The surface this nanobody covers on its target, a DUF3958 family protein from Bacilli, is largely helical. A strip of leucine, phenylalanine and isoleucine side chains near the C-terminus is bordered by charged residues, with a helical stretch from near the N-terminus alongside.

Target sequence: MDKWEMLQARERDLLEREEKTHKELRKSTKIKEQYQEHFHEAKQFLEGCSYLFHTNNKAYLYESAMDEFSHESRKVITQLENSEETINKQYRKNQQDLEDIFYKKRKVILDEKENKNEH

Starting nanobody: QVQLQESGGGLVQPGGSLRLSCAASGFFIRFKIMSWVRQAPGEGREWVSYIFVYPGETYYADSVKGRFTIARDNVKNTLYLLMDSLKSDDTAVYYCARLSYSSRSVTDLDKYDVWGQGTQVTVSS

Co-folded model of the target and the binder:
Amino acid sequence: MDKWEMLQARERDLLEREEKTHKELRKSTKIKEQYQEHFHEAKQFLEGCSYLFHTNNKAYLYESAMDEFSHESRKVITQLENSEETINKQYRKNQQDLEDIFYKKRKVILDEKENKNEH
Amino acid sequence: QVQLQESGGGLVQPGGSLRLSCAASGFFIRFKIMSWVRQAPGEGREWVSYIFVYPGETYYADSVKGRFTIARDNVKNTLYLLMDSLKSDDTAVYYCARLSYSSRSVTDLDKYDVWGQGTQVTVSS
Repeated sequence: MDKWEMLQARERDLLEREEKTHKELRKSTKIKEQYQEHFHEAKQFLEGCSYLFHTNNKAYLYESAMDEFSHESRKVITQLENSEETINKQYRKNQQDLEDIFYKKRKVILDEKENKNEH
Repeated sequence: QVQLQESGGGLVQPGGSLRLSCAASGFFIRFKIMSWVRQAPGEGREWVSYIFVYPGETYYADSVKGRFTIARDNVKNTLYLLMDSLKSDDTAVYYCARLSYSSRSVTDLDKYDVWGQGTQVTVSS
């Protein structure tokens, strides 16, 4: 396989990876936003319950549950954010690789033109 | 469906200027080699200019150097030809075209696989 054919094959691979990674990034972002919305709604419900029972001698149990929920939901959101950033880094790397491939394809074209003109 | 659509042609006096646009749909022009090609009445097609859309490096036929500028906007997915100091022998139908993915013969018009319908440019006094 000559240099041009190798560059073309790699370009096809990178374009397929770009499409796949872009779809995964959109899915990851949507999932994160859905969890953020659900955790926000759940927190509002728990705050409502804590408020209704504020003068009850068991109010500390609702406050403790609210603290644990906030801690665990933050951990989940952080994990989703880390996953999203990992996918985004893969997408950015893929873009850099495509730029390099097209630059090399351009050099092949220009080098062949210059050699033809010298002869 | 892959398409190129030219616009911006018209009637202009010698020394005048025009800007042609070529909107691409069904594919992205990024990482493509794109050209403007013209065909004067009764003549064959003549390569005018090409661009490596990334990084934006441009090349011109001798007959148009210094007068024409090829450009692109990756966000709008559009190719442009800015024509200045127009002459009567610039009168032609102007086409934009995409070089076949497999070709490295940039000035070989038979290697272009997507063509627009063309836009008429007429330069007359």

Residues are numbered sequentially along each chain, not by an antibody scheme. At the start, the binder's CDR1 loop sits on target Gln95, Leu98, Glu99 and Phe102. CDR2 continues along that helix to Leu110, and CDR3 reaches from target Ile109 and Glu112 across to Trp4 and Gln8.

All structures and binding effects here are computed, and none is measured experimentally. Each round mutates the reference, meaning the best design so far, and its mutations are kept only if the variant scores above it.

The first round changes binder Pro55 to Gly in CDR2, and predicted affinity falls sharply. The proline only grazes target Arg106, yet the variant cannot be placed reliably on the target. Proline restricts the backbone while glycine frees it, so the cost may lie in loop shape.

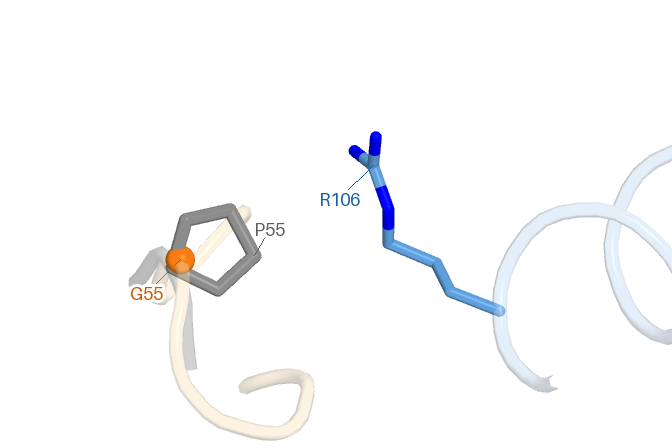
Binder Pro55 to Gly near target Arg106, overlaid on the reference pose, with the old side chain gray, the new one orange and the target blue. Only one of the repeated predictions is pictured each time, with dashes for its possible hydrogen bonds; the text counts only contacts that most of the models share.

Binder Glu57 to Ala, also in CDR2, scores below the reference. The glutamate forms a salt bridge with target Arg106, which a methyl group cannot do. The variant has no dependable pose, but the missing charge pair is a likely cause.

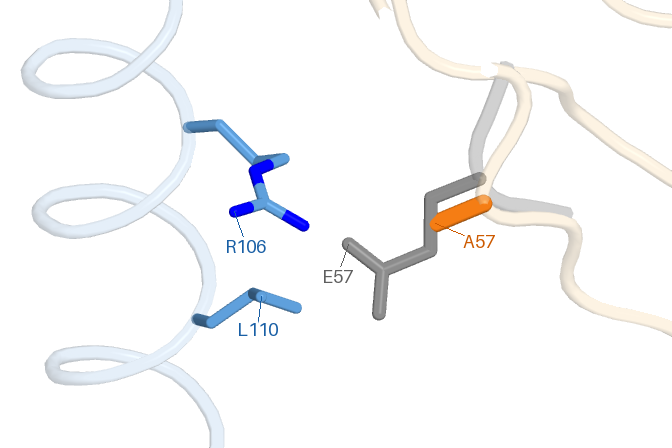
Binder Glu57 to Ala, overlaid on the reference pose, with target Arg106 and Leu110.

With binder Phe31 to Trp in CDR1, predicted affinity holds about level. The larger ring still lies against target Leu98, Glu99 and Phe102, and it also reaches Leu15 and hydrogen-bonds to Glu18. Meanwhile, binder Arg104 loses its packing against target Ile109. The extra reach brings no net benefit, so Phe31 stays.

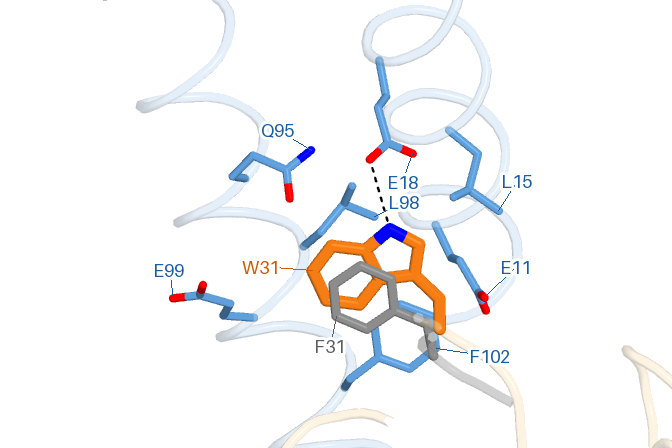
Binder Phe31 to Trp among target Leu15, Glu18, Leu98, Glu99 and Phe102.

Binder Phe52 to Ile is predicted to be severely damaging. This CDR2 ring rests on target Phe102, Arg106, Ile109 and Leu110, in the middle of the strip. Isoleucine is also hydrophobic but yields no credible pose, which suggests that the broad, flat shape of the ring matters.

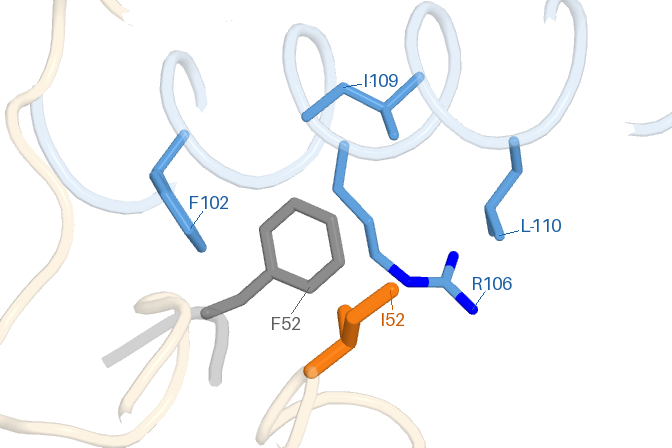
Binder Phe52 to Ile facing target Phe102, Arg106, Ile109 and Leu110.

Changing binder Arg30 to Lys in CDR1 is predicted to be tolerated, without a gain. Lysine keeps the salt bridge to target Glu99 and gives up the hydrogen bond to Gln95, so that bond appears dispensable. The reference retains arginine.

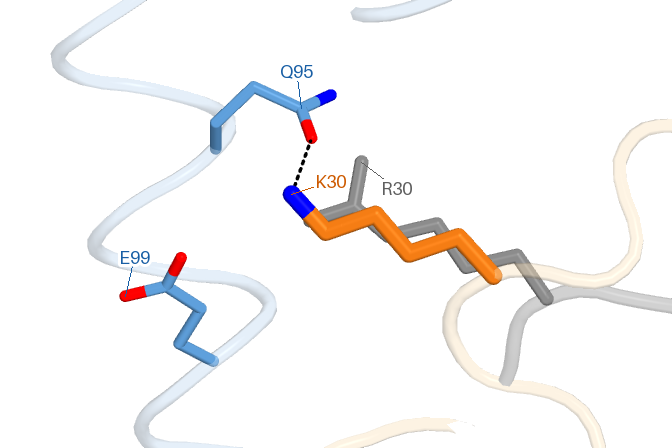
Binder Arg30 to Lys beside target Gln95 and Glu99.

The next round combines binder Ile33 to Val, Pro55 to Ala and Val106 to Pro, and the modelled interaction gets weaker. In the reference, Ile33 meets target Phe102, Pro55 brushes target Arg106, and Val106 lies on target Ile109. The variant's placement is uncertain, and with a mutation in every CDR the loss cannot be assigned to any one.

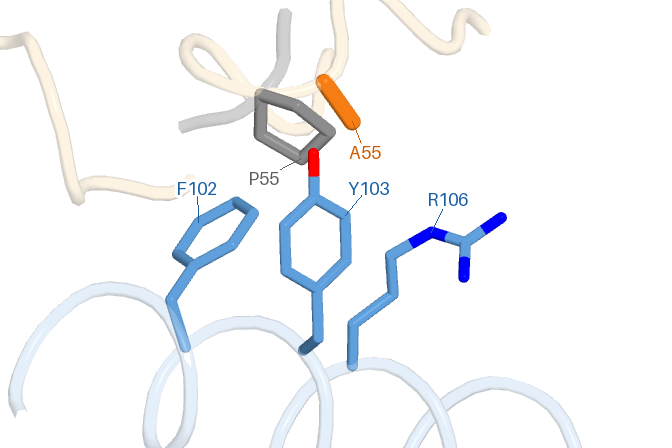
Binder Pro55 to Ala with target Phe102, Tyr103 and Arg106.

Together, binder Phe52 to Val, Tyr101 to Ser and Arg104 to Leu score far below the reference. Besides the CDR2 ring, this removes a CDR3 tyrosine that packs and hydrogen-bonds with target Gln8. It also removes an arginine that lies on target Trp4 and Ile109 and pairs with Glu112. No reliable pose emerges. Given the isoleucine result, losing Phe52 could be enough, although this round does not isolate it.

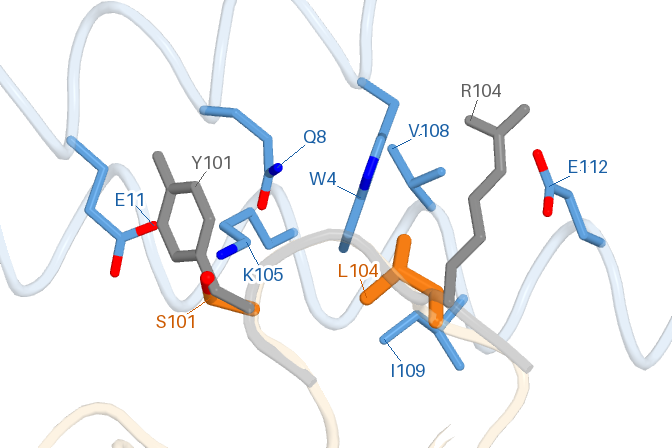
Binder Tyr101 to Ser and Arg104 to Leu, overlaid on the reference pose, near target Trp4, Gln8, Ile109 and Glu112.

With binder Tyr101 to Arg, predicted affinity rises. The tyrosine's contacts with target Gln8 give way to packing and a salt bridge with target Glu11, plus a backbone hydrogen bond to target Lys105. These seem to outweigh both the nearby positive charges of target Arg12 and Lys105 and the loss of binder Arg104's packing on target Ile109. This variant becomes the reference.

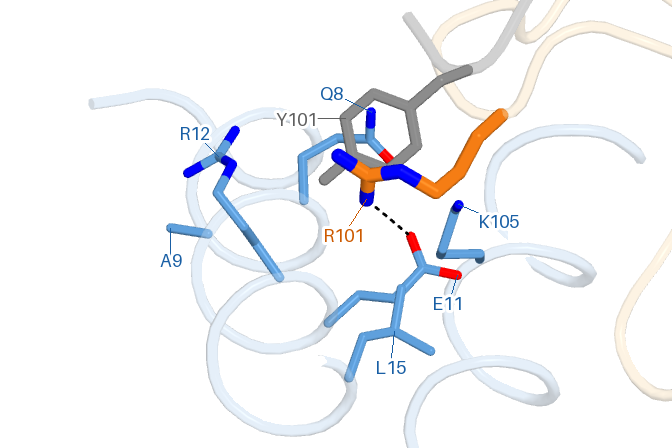
Binder Tyr101 to Arg among target Gln8, Glu11, Arg12 and Lys105.

Binder Val53 to Thr in CDR2 scores about level with the reference and is not kept. Valine has no lasting contact with the target, and the similarly sized threonine only skims target Phe102, so little changes at the interface.

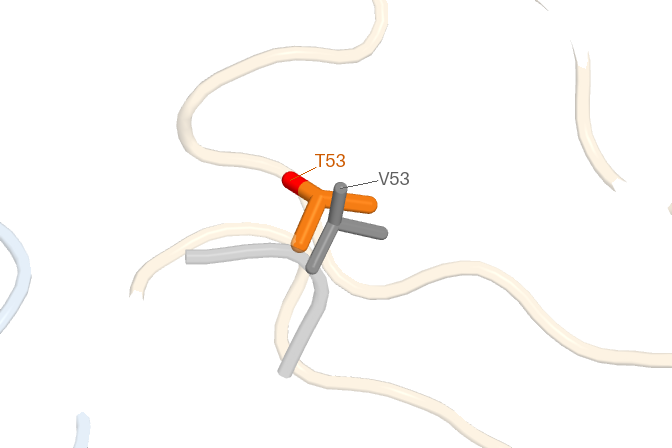
Binder Val53 to Thr, with no target residue close enough to draw.

When binder Phe28 to Ser, Lys32 to Val and Tyr59 to Arg are combined, the modelled interaction gets much weaker. In CDR1, Phe28 has no steady contact and Lys32 only grazes target Phe102, while Tyr59 in CDR2 rests on target Leu110. The variant cannot be placed with confidence, and the old contacts do not identify the cause.

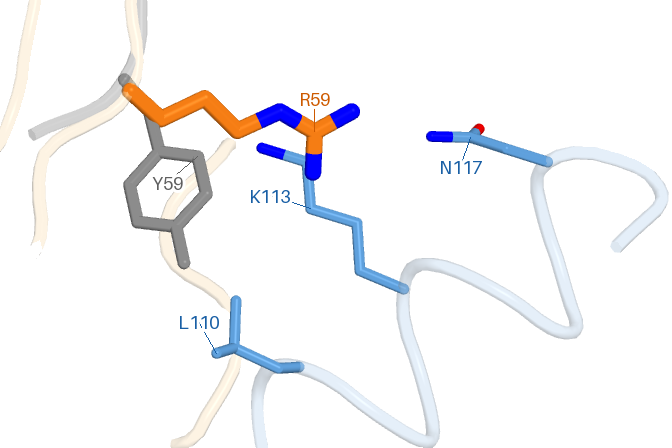
Binder Tyr59 to Arg near target Leu110, Lys113 and Asn117.

Binder Lys32 to Val and Tyr59 to Arg return with Leu109 to Pro, and predicted affinity falls steeply. Again there is no trustworthy pose. Binder Leu109 makes no steady target contact, though a proline there might distort CDR3. Either of the repeated mutations could also contribute.

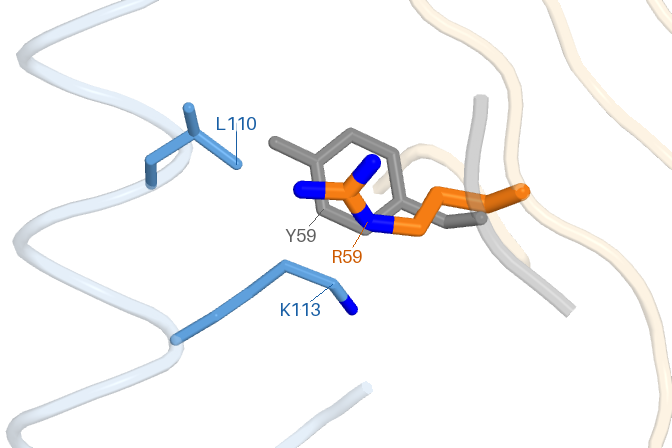
Binder Tyr59 to Arg beside target Leu110 and Lys113.

On its own, binder Lys32 to Val is predicted to be tolerated, with no gain to carry forward. Both side chains make only glancing contact with target Phe102. Binder Arg101 shifts its packing from target Glu11 to Leu15 and is no longer close to Arg12 and Lys105. The valine alone therefore does not explain the two preceding losses.

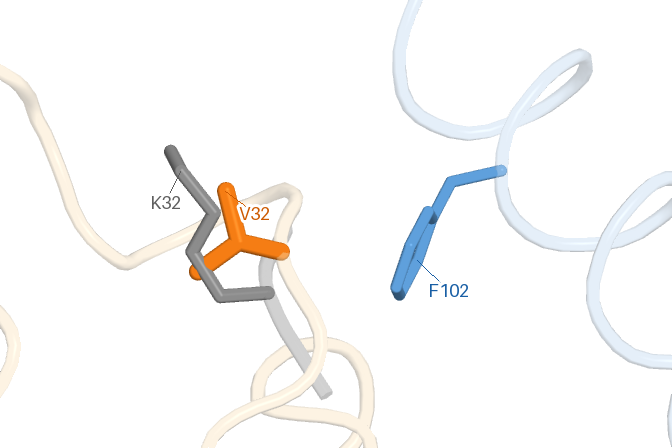
Binder Lys32 to Val next to target Phe102.

Binder Phe31 to Ser scores far below the reference. The ring covers target Leu98, Glu99 and Phe102, whereas serine reaches only Phe102. Since tryptophan is tolerated, the position probably needs enough nonpolar bulk to cover this patch.

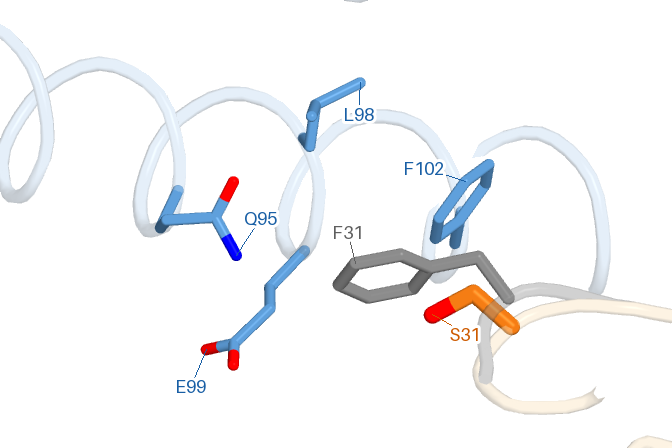
Binder Phe31 to Ser facing target Gln95, Leu98, Glu99 and Phe102.

After binder Ser100 to Asp in CDR3, the modelled interaction is essentially unchanged. Neither residue engages the target steadily, so the added charge has no evident partner there. Serine stays.

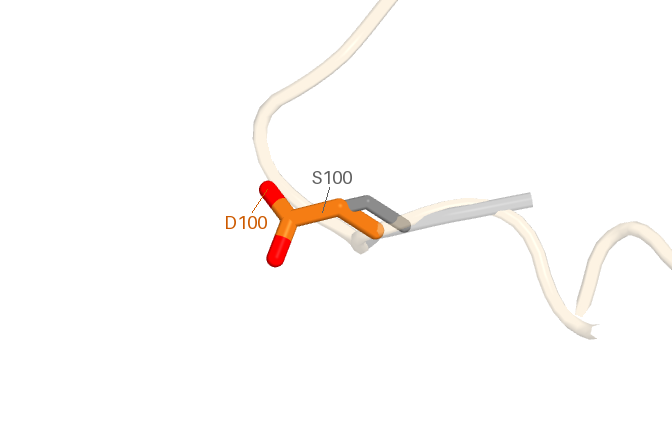
Binder Ser100 to Asp, with no target residue within drawing range.

The CDR3 combination of binder Arg101 to Gln, Ser102 to Lys and Arg104 to Gln is predicted to be damaging. Gln101 hydrogen-bonds to target Glu11 and, through its backbone, to Gln8 and Lys105. Lys102 keeps the backbone hydrogen bond to target Trp4, and Gln104 still lies against that ring. The salt bridges to target Glu11 and Glu112 are both gone, a plausible cause, although the mutations are not tested separately.

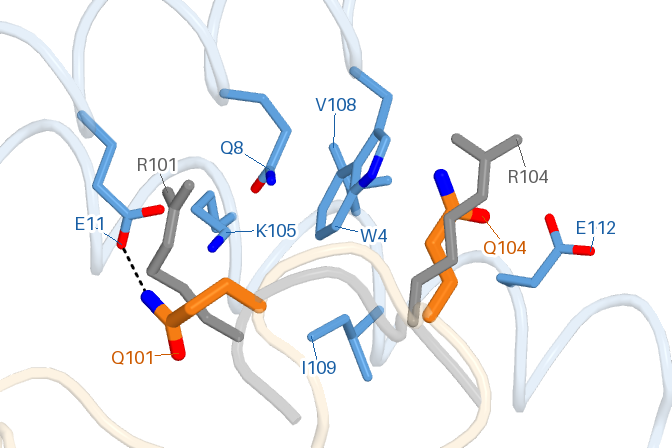
Binder Arg101 to Gln and Arg104 to Gln with target Trp4, Gln8, Glu11, Lys105 and Glu112.

When binder Phe31 to Leu, Tyr59 to Arg and Val106 to Thr are combined, the modelled interaction gets stronger. Leu31 preserves the packing on target Leu98, Glu99 and Phe102, while position 59 trades target Leu110 for His119 at the chain's end. Val106 only brushes target Ile109 in this reference, but Thr106 sits against Ile109 and Lys113 and hydrogen-bonds to the lysine. Threonine may suit this spot because it adds a hydroxyl to a valine-like shape.

Binder Tyr50 also rearranges, losing its hydrogen bond to target Lys113, packing against Lys113 and His119, and bonding to the His119 backbone. No single mutation can take the credit, and all three enter the reference. Tyr59 to Arg has now appeared in both losing and winning combinations, so a poor combined result need not rule out each member.

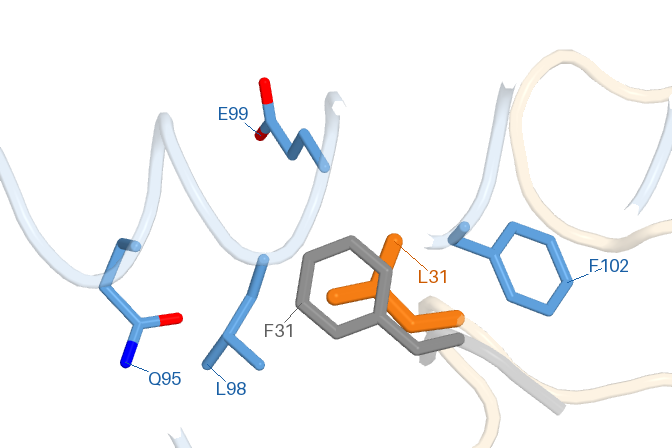
Binder Phe31 to Leu facing target Gln95, Leu98, Glu99 and Phe102.

With binder Phe52 to Tyr, Ser102 to Asn and Thr107 to Leu, predicted affinity falls a long way. In the reference, Ser102 lightly touches target Trp4 and Gln8, and Thr107 skims target Lys113 and His119. The variant has no dependable pose. A hydroxyl on the closely packed ring at 52 may fit poorly, but the CDR3 mutations cannot be excluded.

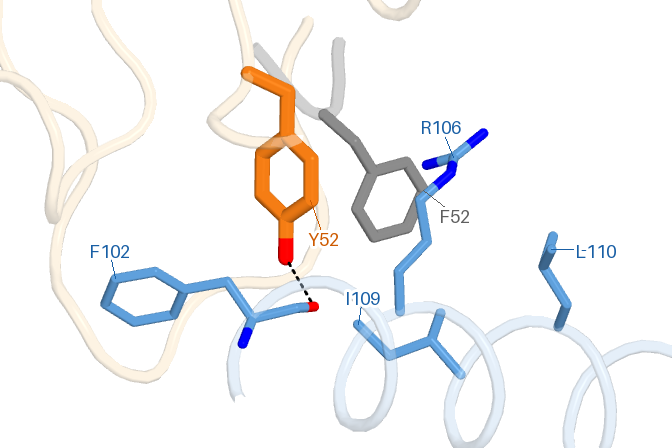
Binder Phe52 to Tyr with target Phe102, Arg106, Ile109 and Leu110.

Binder Phe52 to Arg alone scores far below the reference. The ring that spans target Phe102, Arg106, Ile109 and Leu110 is gone, and no convincing pose is found. A flexible, positive side chain is probably ill suited to a mostly nonpolar site that already holds an arginine.

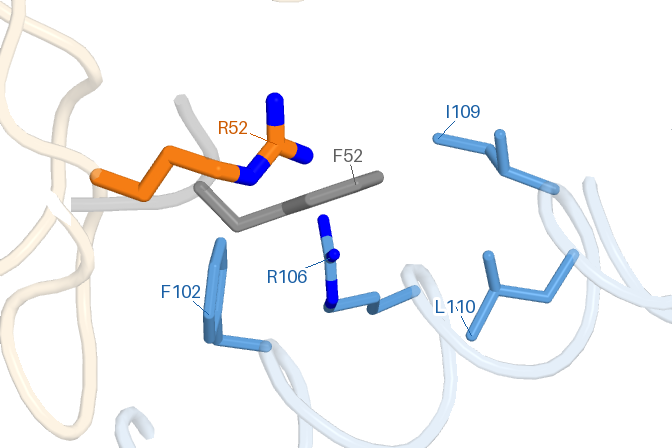
Binder Phe52 to Arg with target Phe102, Arg106, Ile109 and Leu110.

The best design overall carries Phe31 to Leu, Tyr59 to Arg, Tyr101 to Arg and Val106 to Thr. It scores far above the starting nanobody, and its interface is predicted with moderate confidence.

Final nanobody: QVQLQESGGGLVQPGGSLRLSCAASGFFIRLKIMSWVRQAPGEGREWVSYIFVYPGETRYADSVKGRFTIARDNVKNTLYLLMDSLKSDDTAVYYCARLSRSSRSTTDLDKYDVWGQGTQVTVSS

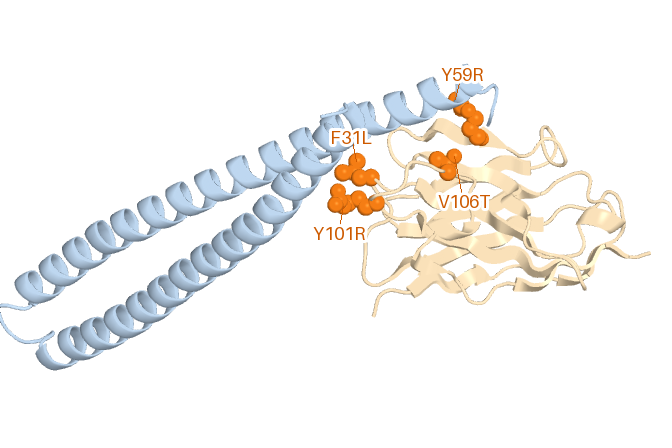
The final complex, with the target pale blue, the binder pale orange and the side chains that differ from the start as orange spheres.

Against this target, the predictions favor a binder that covers the helical strip from target Leu98 to Leu110 with well-fitting nonpolar side chains. Binder position 52 is best left as phenylalanine, since every variant replacing it fares much worse. Position 31 accepts phenylalanine, tryptophan or, in the combination tried, leucine. Binder Ile33 and Tyr54 add to the cover of target Phe102, though neither is tested alone.

Around that core, the predictions favor complementary charges: binder Glu57 opposite target Arg106, arginine or lysine at 30 opposite target Glu99, and Arg101 opposite target Glu11. Support for binder Arg104 at target Glu112, Thr106 at target Lys113 and Arg59 at target His119 comes only from combined mutations. The single mutations tried at binder positions 32, 53 and 100 offer little. The changes to avoid are replacing Phe52, putting a small polar residue at 31, exchanging Pro55 for glycine and neutralizing the salt bridges.